Target: Fibronectin type-III domain-containing protein from *Gongylonema pulchrum*, possibly one domain of it: MAKNPYDVPKKTDKPEVVDWDKDHVDLEWKAPDDGGSPIEEYVVEMKDKHGNCCTQNIVFEFQVPGSETSARVGNLKEGEEYQFRIIAKNKAGYGEPSNPSDHVIAKPRHCEICF
Starting design, a minibinder: NNPSGDLFPRIRMSPKLRRKLIRKMKKKLSGKDYRRMLRFMENGFSSKDLRYVRETIKEVLAD

The two are predicted to dock like this:
């Protein structure tokens, strides 16, 4: 029952929202344990929560090269709520998805104190 | 496709979202918007188109 010398990447820590504004969100995360083989890419899952009564979540995905651990998501709709997960991939496959980020609302950074 | 694949992320709709949309788009969208959304669904899109795609999805799923 010999195993490969490498496995899929370990679960990535939840991404951090490191900046936001009315039309973009910047994410950063730590590279996880790669399981013994270099990470080739990260899949960033973006959940765009809209419609409160219908469970109709809009989910987008995009890839980030494995050499990067940050992403900017632009052209967001002001006032909408978003949440993100990171999934690392190496040649053995996809690791376990991260826990979701904190919810973020696309809004001007200083609007937290003004109404 | 993108030969330089590492320049900008290409955004895709999730498989579940695509299945839901394809059933409804033909009824709800004009021919031009329908073809544009099909192209985005098949090929992905850049962040500059994200707002258009999101708003169009909301229209299609609004019922």
């Amino acid at each position: 029952m010999a195993k490969n010398p490498y496995d899929v990447p370990k679960k990535t820590d939840k991404p951090e929202v490191v900046d936001w504004d009315k039309d973009h969100v910047d994410l950063e995360w730590k590279a996880p344990d790669d399981g013994g083989s270099p990470i080739e890419e990260y899949v960033v899952e973006m959940k765009d929560k809209h419609g409160n009564c219908c469970t109709q979540n809009i989910v987008f995905e995009f890839q980030v090269p494995g050499s990067e651990t940050s992403a900017r998501v632009g052209n967001l709709k002001e006032g909408e709520e978003y949440q993100f997960r990171i999934i690392a991939k190496n040649k053995a496959g996809y690791g376990e998805p991260s826990n979701p980020s904190d919810h973020v609302i696309a809004k001007p950074r200083h609007c937290e104190i003004c109404f | 496709n993108n030969p330089s694949g590492d320049l900008f992320p290409r955004i895709r709709m999730s498989p579940k979202l695509r299945r839901k949309l394809i059933r409804k788009m033909k009824k709800k969208l004009s021919g031009k918007d329908y073809r544009r959304m099909l192209r985005f669904m098949e090929n992905g899109f850049s962040s500059k188109d994200l707002r258009y795609v999101r708003e169009t999805i909301k229209e299609v799923l609004a019922d």

Every structure and every verdict on binding in this document is computed, and none has been measured in an experiment.

## Trial 1: Ser4 and Leu17

With tyrosine in place of Ser4 and methionine in place of Leu17, the binder scores above the reference, here the starting design. Ser4, in a loop, has no steady partner, and Tyr4 gains only a marginal contact with target Arg72. On the first helix, Leu17 and Met17 both pack against target Ile58. The pose also shifts: binder Arg12 now forms a salt bridge with target Glu45, while its backbone pairing moves from target Glu61 to Val59. That new charge pairing may help, but the trial cannot divide the gain between the mutations. Both are carried forward.

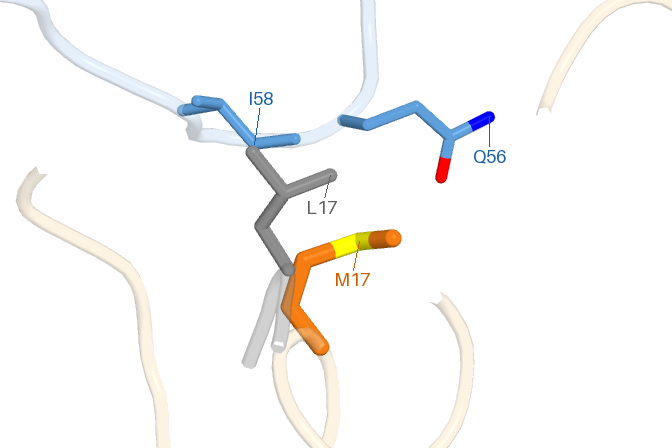
Methionine in place of Leu17 (orange, with the old binder's side chain in gray laid onto the new pose), near target Gln56 and Ile58 (blue). These views use one predicted model apiece and draw its polar contacts as dashes; the text counts only contacts that most of the models share.

## Trial 2: Arg12

Phenylalanine in place of Arg12 is disfavored by the calculation. In the reference, Arg12 sits on the binder's first strand, in salt bridges with target Glu45 and Glu61, and its backbone hydrogen-bonds with that of Val59. The model finds no reliable placement for Phe12, so its contacts cannot be read. A likely reason for the loss is that an uncharged ring cannot answer two acidic residues. The reference keeps Arg12.

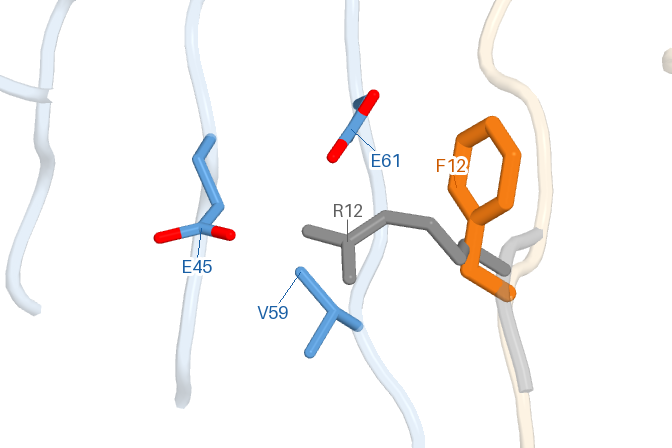
Phenylalanine in place of Arg12, with target Glu45, Val59 and Glu61.

## Trial 3: Ser47

Glutamine in place of Ser47 is predicted to strengthen binding. Ser47 lies on the third helix, where its backbone hydrogen-bonds to target Asn75. Gln47 keeps that bond, and its longer side chain adds packing on target Val73 and Gly74 and a hydrogen bond to the backbone of Gly74. The extra reach of a polar side chain plausibly accounts for the gain. Gln47 joins the reference.

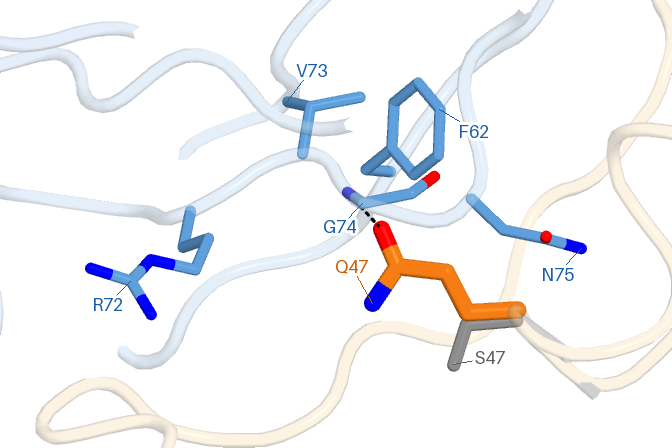
Glutamine in place of Ser47, with target Phe62, Arg72, Val73, Gly74 and Asn75.

## Trial 4: Leu7 and Arg51

Alanine in place of Leu7, made together with alanine in place of Arg51, underperforms the reference in silico. Leu7, in a loop, packs on target Phe62 and Val73; Ala7 keeps only Phe62. Arg51, on the third helix, has marginal contacts with target Asn75 and Lys77, and Ala51 retains just a trace of the first. Lost nonpolar surface at position 7 may explain part of the drop, but the two mutations are not separated. Neither is kept.

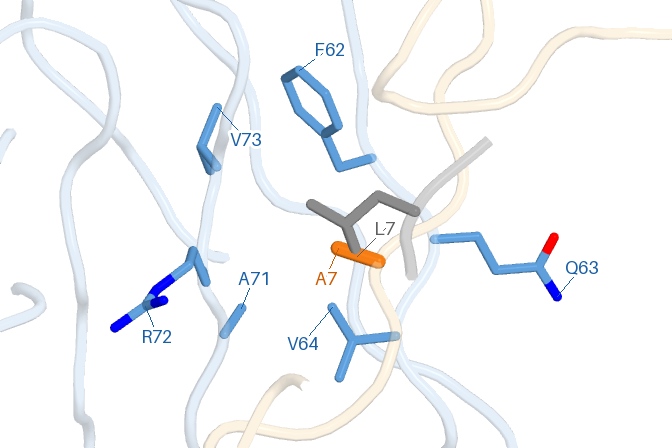
Alanine in place of Leu7, with target Phe62, Gln63, Val64, Ala71, Arg72 and Val73.

## Trial 5: Arg54

When methionine stands in place of Arg54, predicted binding is stronger. The arginine, on the third helix, looks well employed: salt bridges with target Asp48 and Glu80, a hydrogen bond to Tyr82, and packing on Asp48, Phe60 and Tyr82. Met54 gives up the charged and polar bonds and packs on target Phe60, Leu76 and Tyr82. The result suggests that a flexible nonpolar side chain suits this largely hydrophobic patch better than a charged one. The reference now carries Met54.

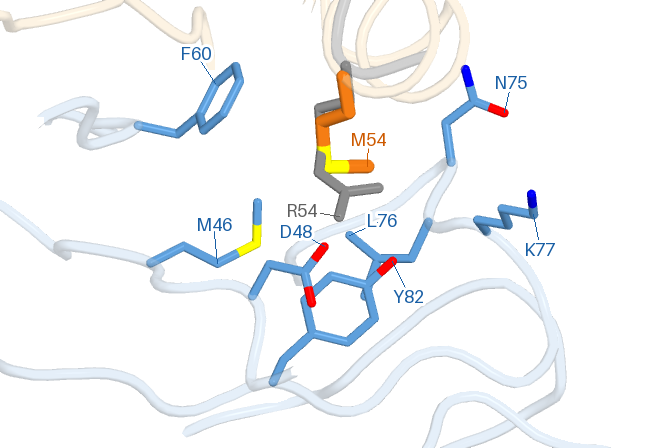
Methionine in place of Arg54, with target Met46, Asp48, Phe60, Asn75, Leu76, Lys77 and Tyr82.

## Trial 6: Lys58

Arginine in place of Lys58 scores level with the reference. Lys58, further along the third helix, forms a salt bridge with target Glu80; Arg58 holds that one and adds another with Asp48. Both side chains are long and positively charged, which fits the near-equal outcome, though the added salt bridge brings no visible benefit. Lys58 stays.

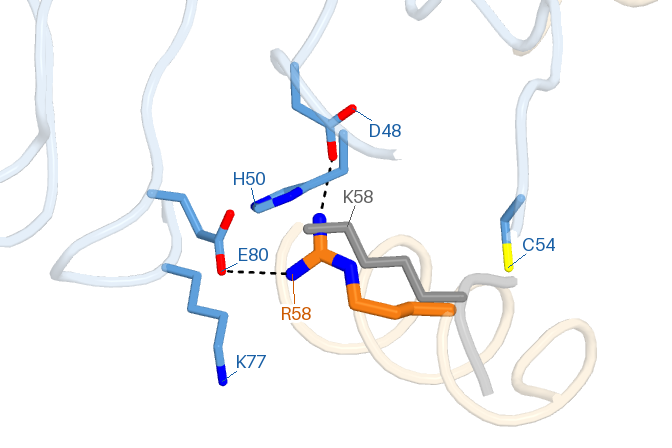
Arginine in place of Lys58, with target Asp48, His50, Cys54, Lys77 and Glu80.

## Trial 7: Leu61

Phenylalanine in place of Leu61 leaves predicted binding about where it was. Near the end of the third helix, Leu61 has only a slight contact with target Ile58, whereas Phe61 packs on target Gln56. One modest contact seems to be exchanged for another. The reference is unchanged.

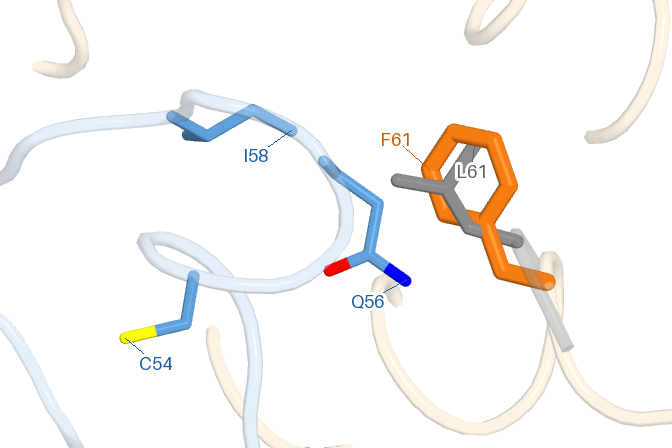
Phenylalanine in place of Leu61, with target Cys54, Gln56 and Ile58.

## Trial 8: Tyr4 and Arg51

Asparagine in place of Tyr4, paired with tryptophan in place of Arg51, scores below the reference. Tyr4 packs on target Asp26, Ser70, Ala71 and Arg72, while Asn4 keeps only faint contacts with the last two. Arg51 hydrogen-bonds to target Asn75 and to the backbone of Leu76, and packs on Asn75 and Lys77; Trp51 is left with packing on Lys77. Replacing a hydrogen-bonding, charged side chain with a bulky aromatic may be costly here, but the loss belongs to the pair. Both mutations are dropped.

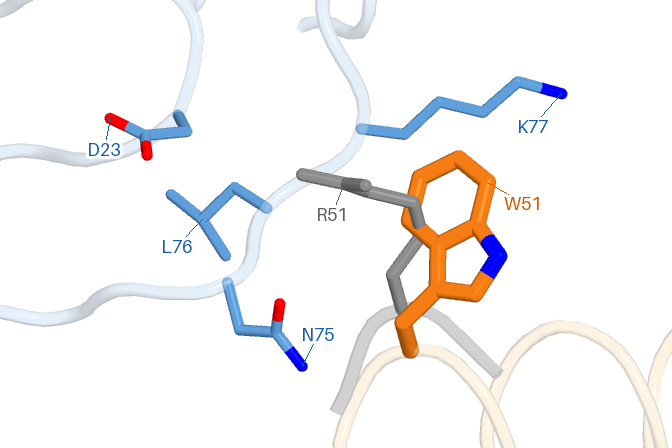
Tryptophan in place of Arg51, with target Asp23, Asn75, Leu76 and Lys77.

## Trial 9: Asn2

Phenylalanine in place of Asn2 makes no real difference to the score. Asn2, near the start of the chain, grazes target Arg72, and Phe2 does no more. Added aromatic surface is unlikely to count where it finds so little to cover. Asn2 remains in the reference.

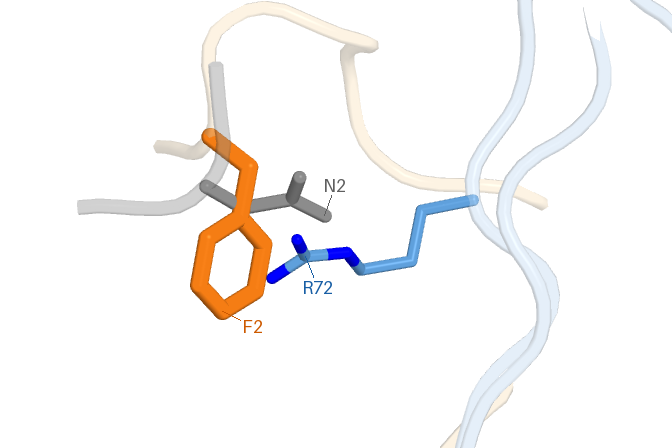
Phenylalanine in place of Asn2, with target Arg72.

## Trial 10: Pro9

Phenylalanine in place of Pro9 outperforms the reference in silico. Both residues, in the loop before the first strand, pack on target Phe62. Elsewhere, Tyr4 loses its packing on target Asp26, Ser70 and Ala71, so the contact list alone does not show a net gain. One possible reason is that a large aromatic side chain makes a fuller partner for Phe62 than proline's small ring. Phe9 is carried forward.

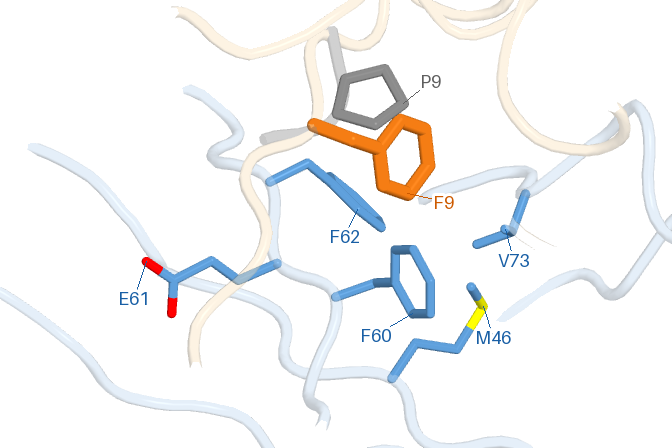
Phenylalanine in place of Pro9, with target Met46, Phe60, Glu61, Phe62 and Val73.

## Trial 11: Lys20

Valine in place of Lys20 is neither favored nor disfavored by the calculation. This position on the first helix has no steady contact with the target before or after the mutation. With no partner to gain or lose, a change from charged to nonpolar would be expected to matter little to the interface. Lys20 stays.

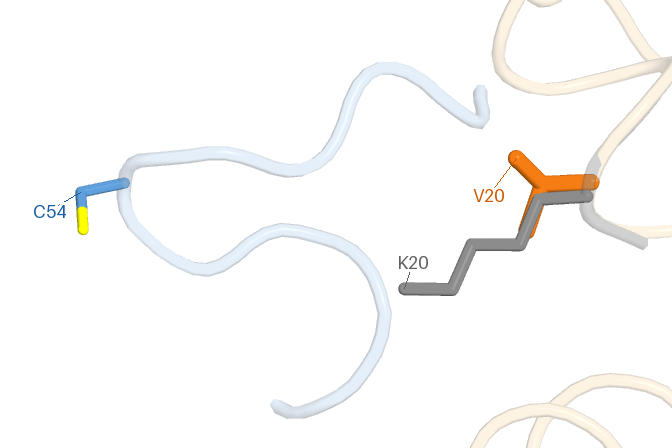
Valine in place of Lys20, with target Cys54.

## Trial 12: Pro3 and Lys58

Serine in place of Pro3, together with arginine in place of Lys58, scores about the same as the reference. Position 3 touches nothing on the target in either form. Lys58 packs on target His50 and forms a salt bridge with Glu80, close to the like charge of Lys77; Arg58 keeps all of this and adds a salt bridge with Asp48. As in Trial 6, the shared positive charge probably matters more than the extra pairing. Neither mutation is adopted.

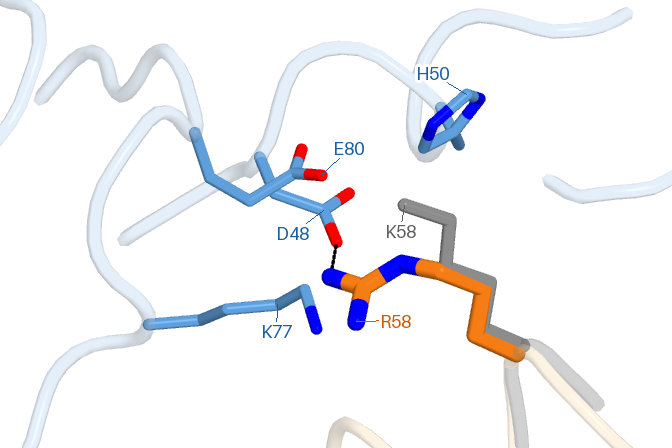
Arginine in place of Lys58, with target Asp48, His50, Lys77 and Glu80.

## Trial 13: Tyr4 and Ile11

With serine in place of Tyr4 and valine in place of Ile11, predicted binding is essentially unchanged. Tyr4 now packs on target Gly74, and Ser4 has only a faint contact with Glu68. On the first strand, Ile11 and Val11 both pack on target Phe60, as might be expected of two similar branched, nonpolar side chains. The reference keeps its tyrosine and isoleucine.

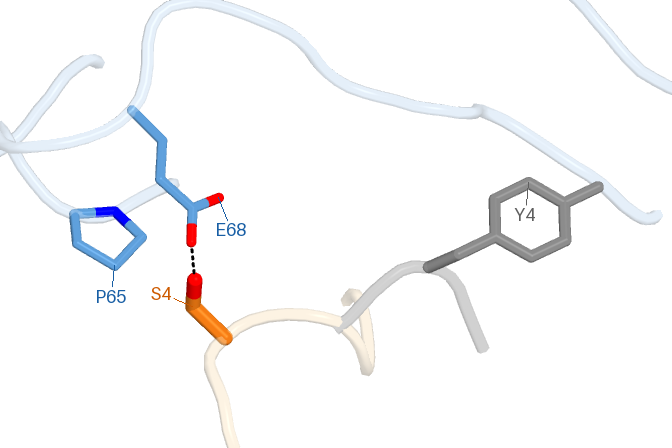
Serine in place of Tyr4, with the old binder laid onto the new pose and target Pro65 and Glu68 shown.

## Trial 14: Lys58

Arginine in place of Lys58, now alone on the current reference, again scores about level. Here Arg58 keeps the salt bridge with target Glu80 but loses the packing on His50, and no bond to Asp48 appears. The retained positive charge is the likeliest reason that so little changes. Lys58 stays.

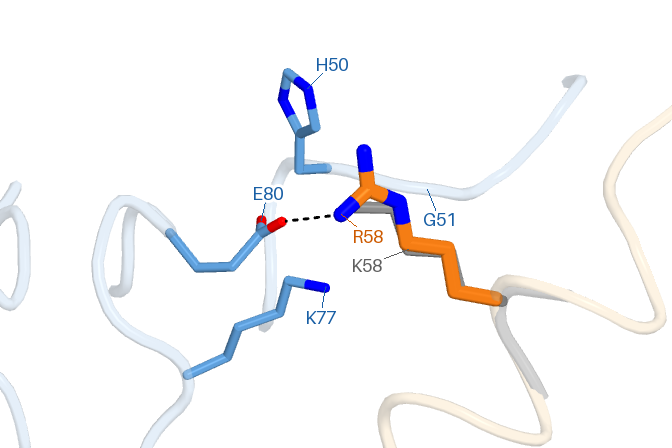
Arginine in place of Lys58, with target His50, Gly51, Lys77 and Glu80.

## Trial 15: Glu55

Aspartate in place of Glu55 gives a score close to the reference's. On the third helix, Glu55 packs on target Lys77; Asp55 does too, and forms a salt bridge with it. Meanwhile, binder Arg51 loses its packing on target Asn75, which may offset the gain. Both acids suit a lysine neighbor, and Glu55 is retained.

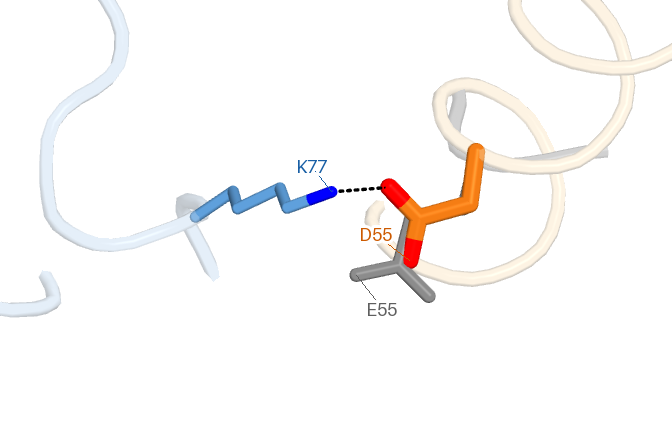
Aspartate in place of Glu55, with target Lys77.

## Trial 16: Pro3

Serine in place of Pro3, tested alone, does not move the score appreciably. Neither residue has a steady partner on the target, which is reason enough to expect little effect. The reference keeps Pro3.

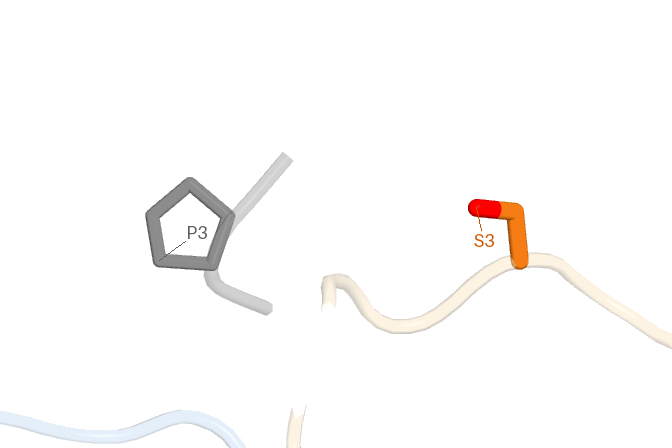
Serine in place of Pro3, with the old binder laid onto the new pose and no target residue close enough to be drawn.

## Trial 17: Arg12 and Met13

Glutamate in place of Arg12, combined with glutamine in place of Met13, scores far below the reference. Arg12 forms salt bridges with target Glu45 and Glu61, and Met13 packs on Ile58. The model places neither replacement reliably. A negative charge facing two target glutamates should be repelled, a probable contributor, though the share due to Gln13 is unknown. Both mutations are rejected.

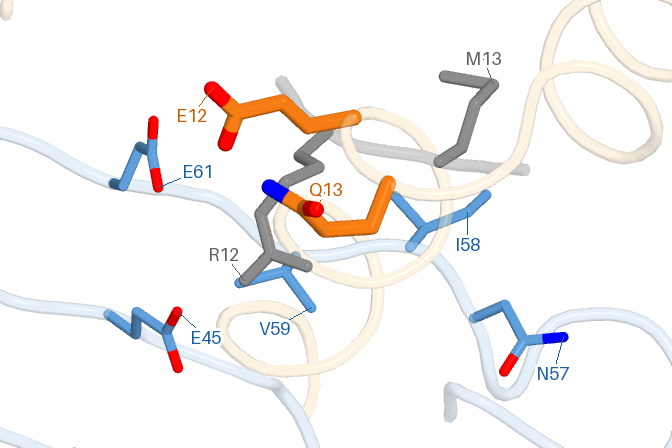
Glutamate in place of Arg12 and glutamine in place of Met13, laid onto the earlier design's pose, with target Glu45, Asn57, Ile58, Val59 and Glu61.

## Trial 18: Tyr4

Histidine in place of Tyr4 performs about as well as the reference in silico. Tyr4 packs on target Gly74 and His4 has no steady contact, while binder Leu7 gains packing on target Val73. That gain may compensate for the lost one. Tyr4 stays.

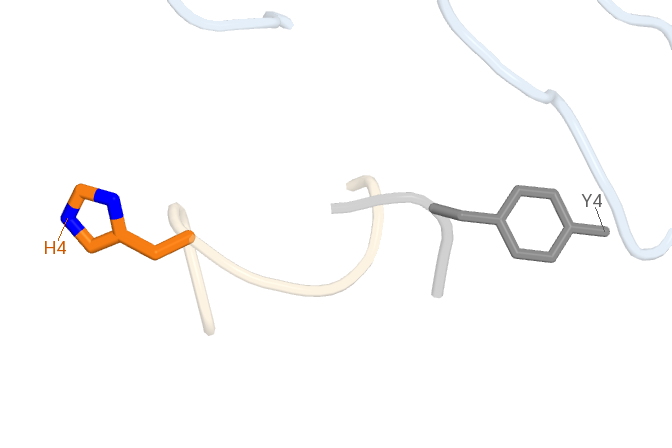
Histidine in place of Tyr4, with the old binder laid onto the new pose and no target residue close enough to be drawn.

## The best design

The best design is the reference set in Trial 10, which carries Tyr4, Phe9, Met17, Gln47 and Met54. It scores far above the starting design, and its interface is modelled with confidence.

Final design: NNPYGDLFFRIRMSPKMRRKLIRKMKKKLSGKDYRRMLRFMENGFSQKDLRYVMETIKEVLAD

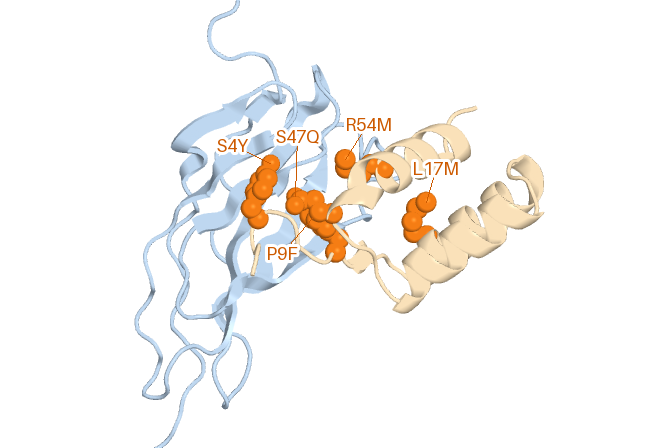
The whole final complex, with the target in pale blue, the binder in pale orange and the side chains that differ from the start as orange spheres.

## What this target wants from a binder

The predictions favor a positive charge at position 12, between target Glu45 and Glu61. Phenylalanine there weakens predicted binding, and glutamate, tested alongside a change at Met13, coincides with the largest loss.

Around target Phe60 and Phe62, they favor nonpolar side chains: phenylalanine over proline at position 9, and methionine over arginine at position 54, even at the cost of salt bridges. Isoleucine or valine appears to serve at position 11. Leucine at position 7 looks worth keeping, but alanine was tried there only alongside a change at Arg51.

Along target residues 73 to 77, glutamine at position 47 is preferred to serine. Arg51 is best left alone, since both replacements came with losses, though never in isolation. Either acid suits position 55, beside Lys77, and either lysine or arginine suits position 58, near Glu80.

Positions 2, 3, 20 and 61 offer little leverage in the changes tried. Position 4 tolerates histidine, so its tyrosine is not clearly needed, and the gain that arrived with Tyr4 and Met17 remains unassigned. The main things to avoid are losing the positive charge at position 12 and assuming that an added salt bridge will improve the score.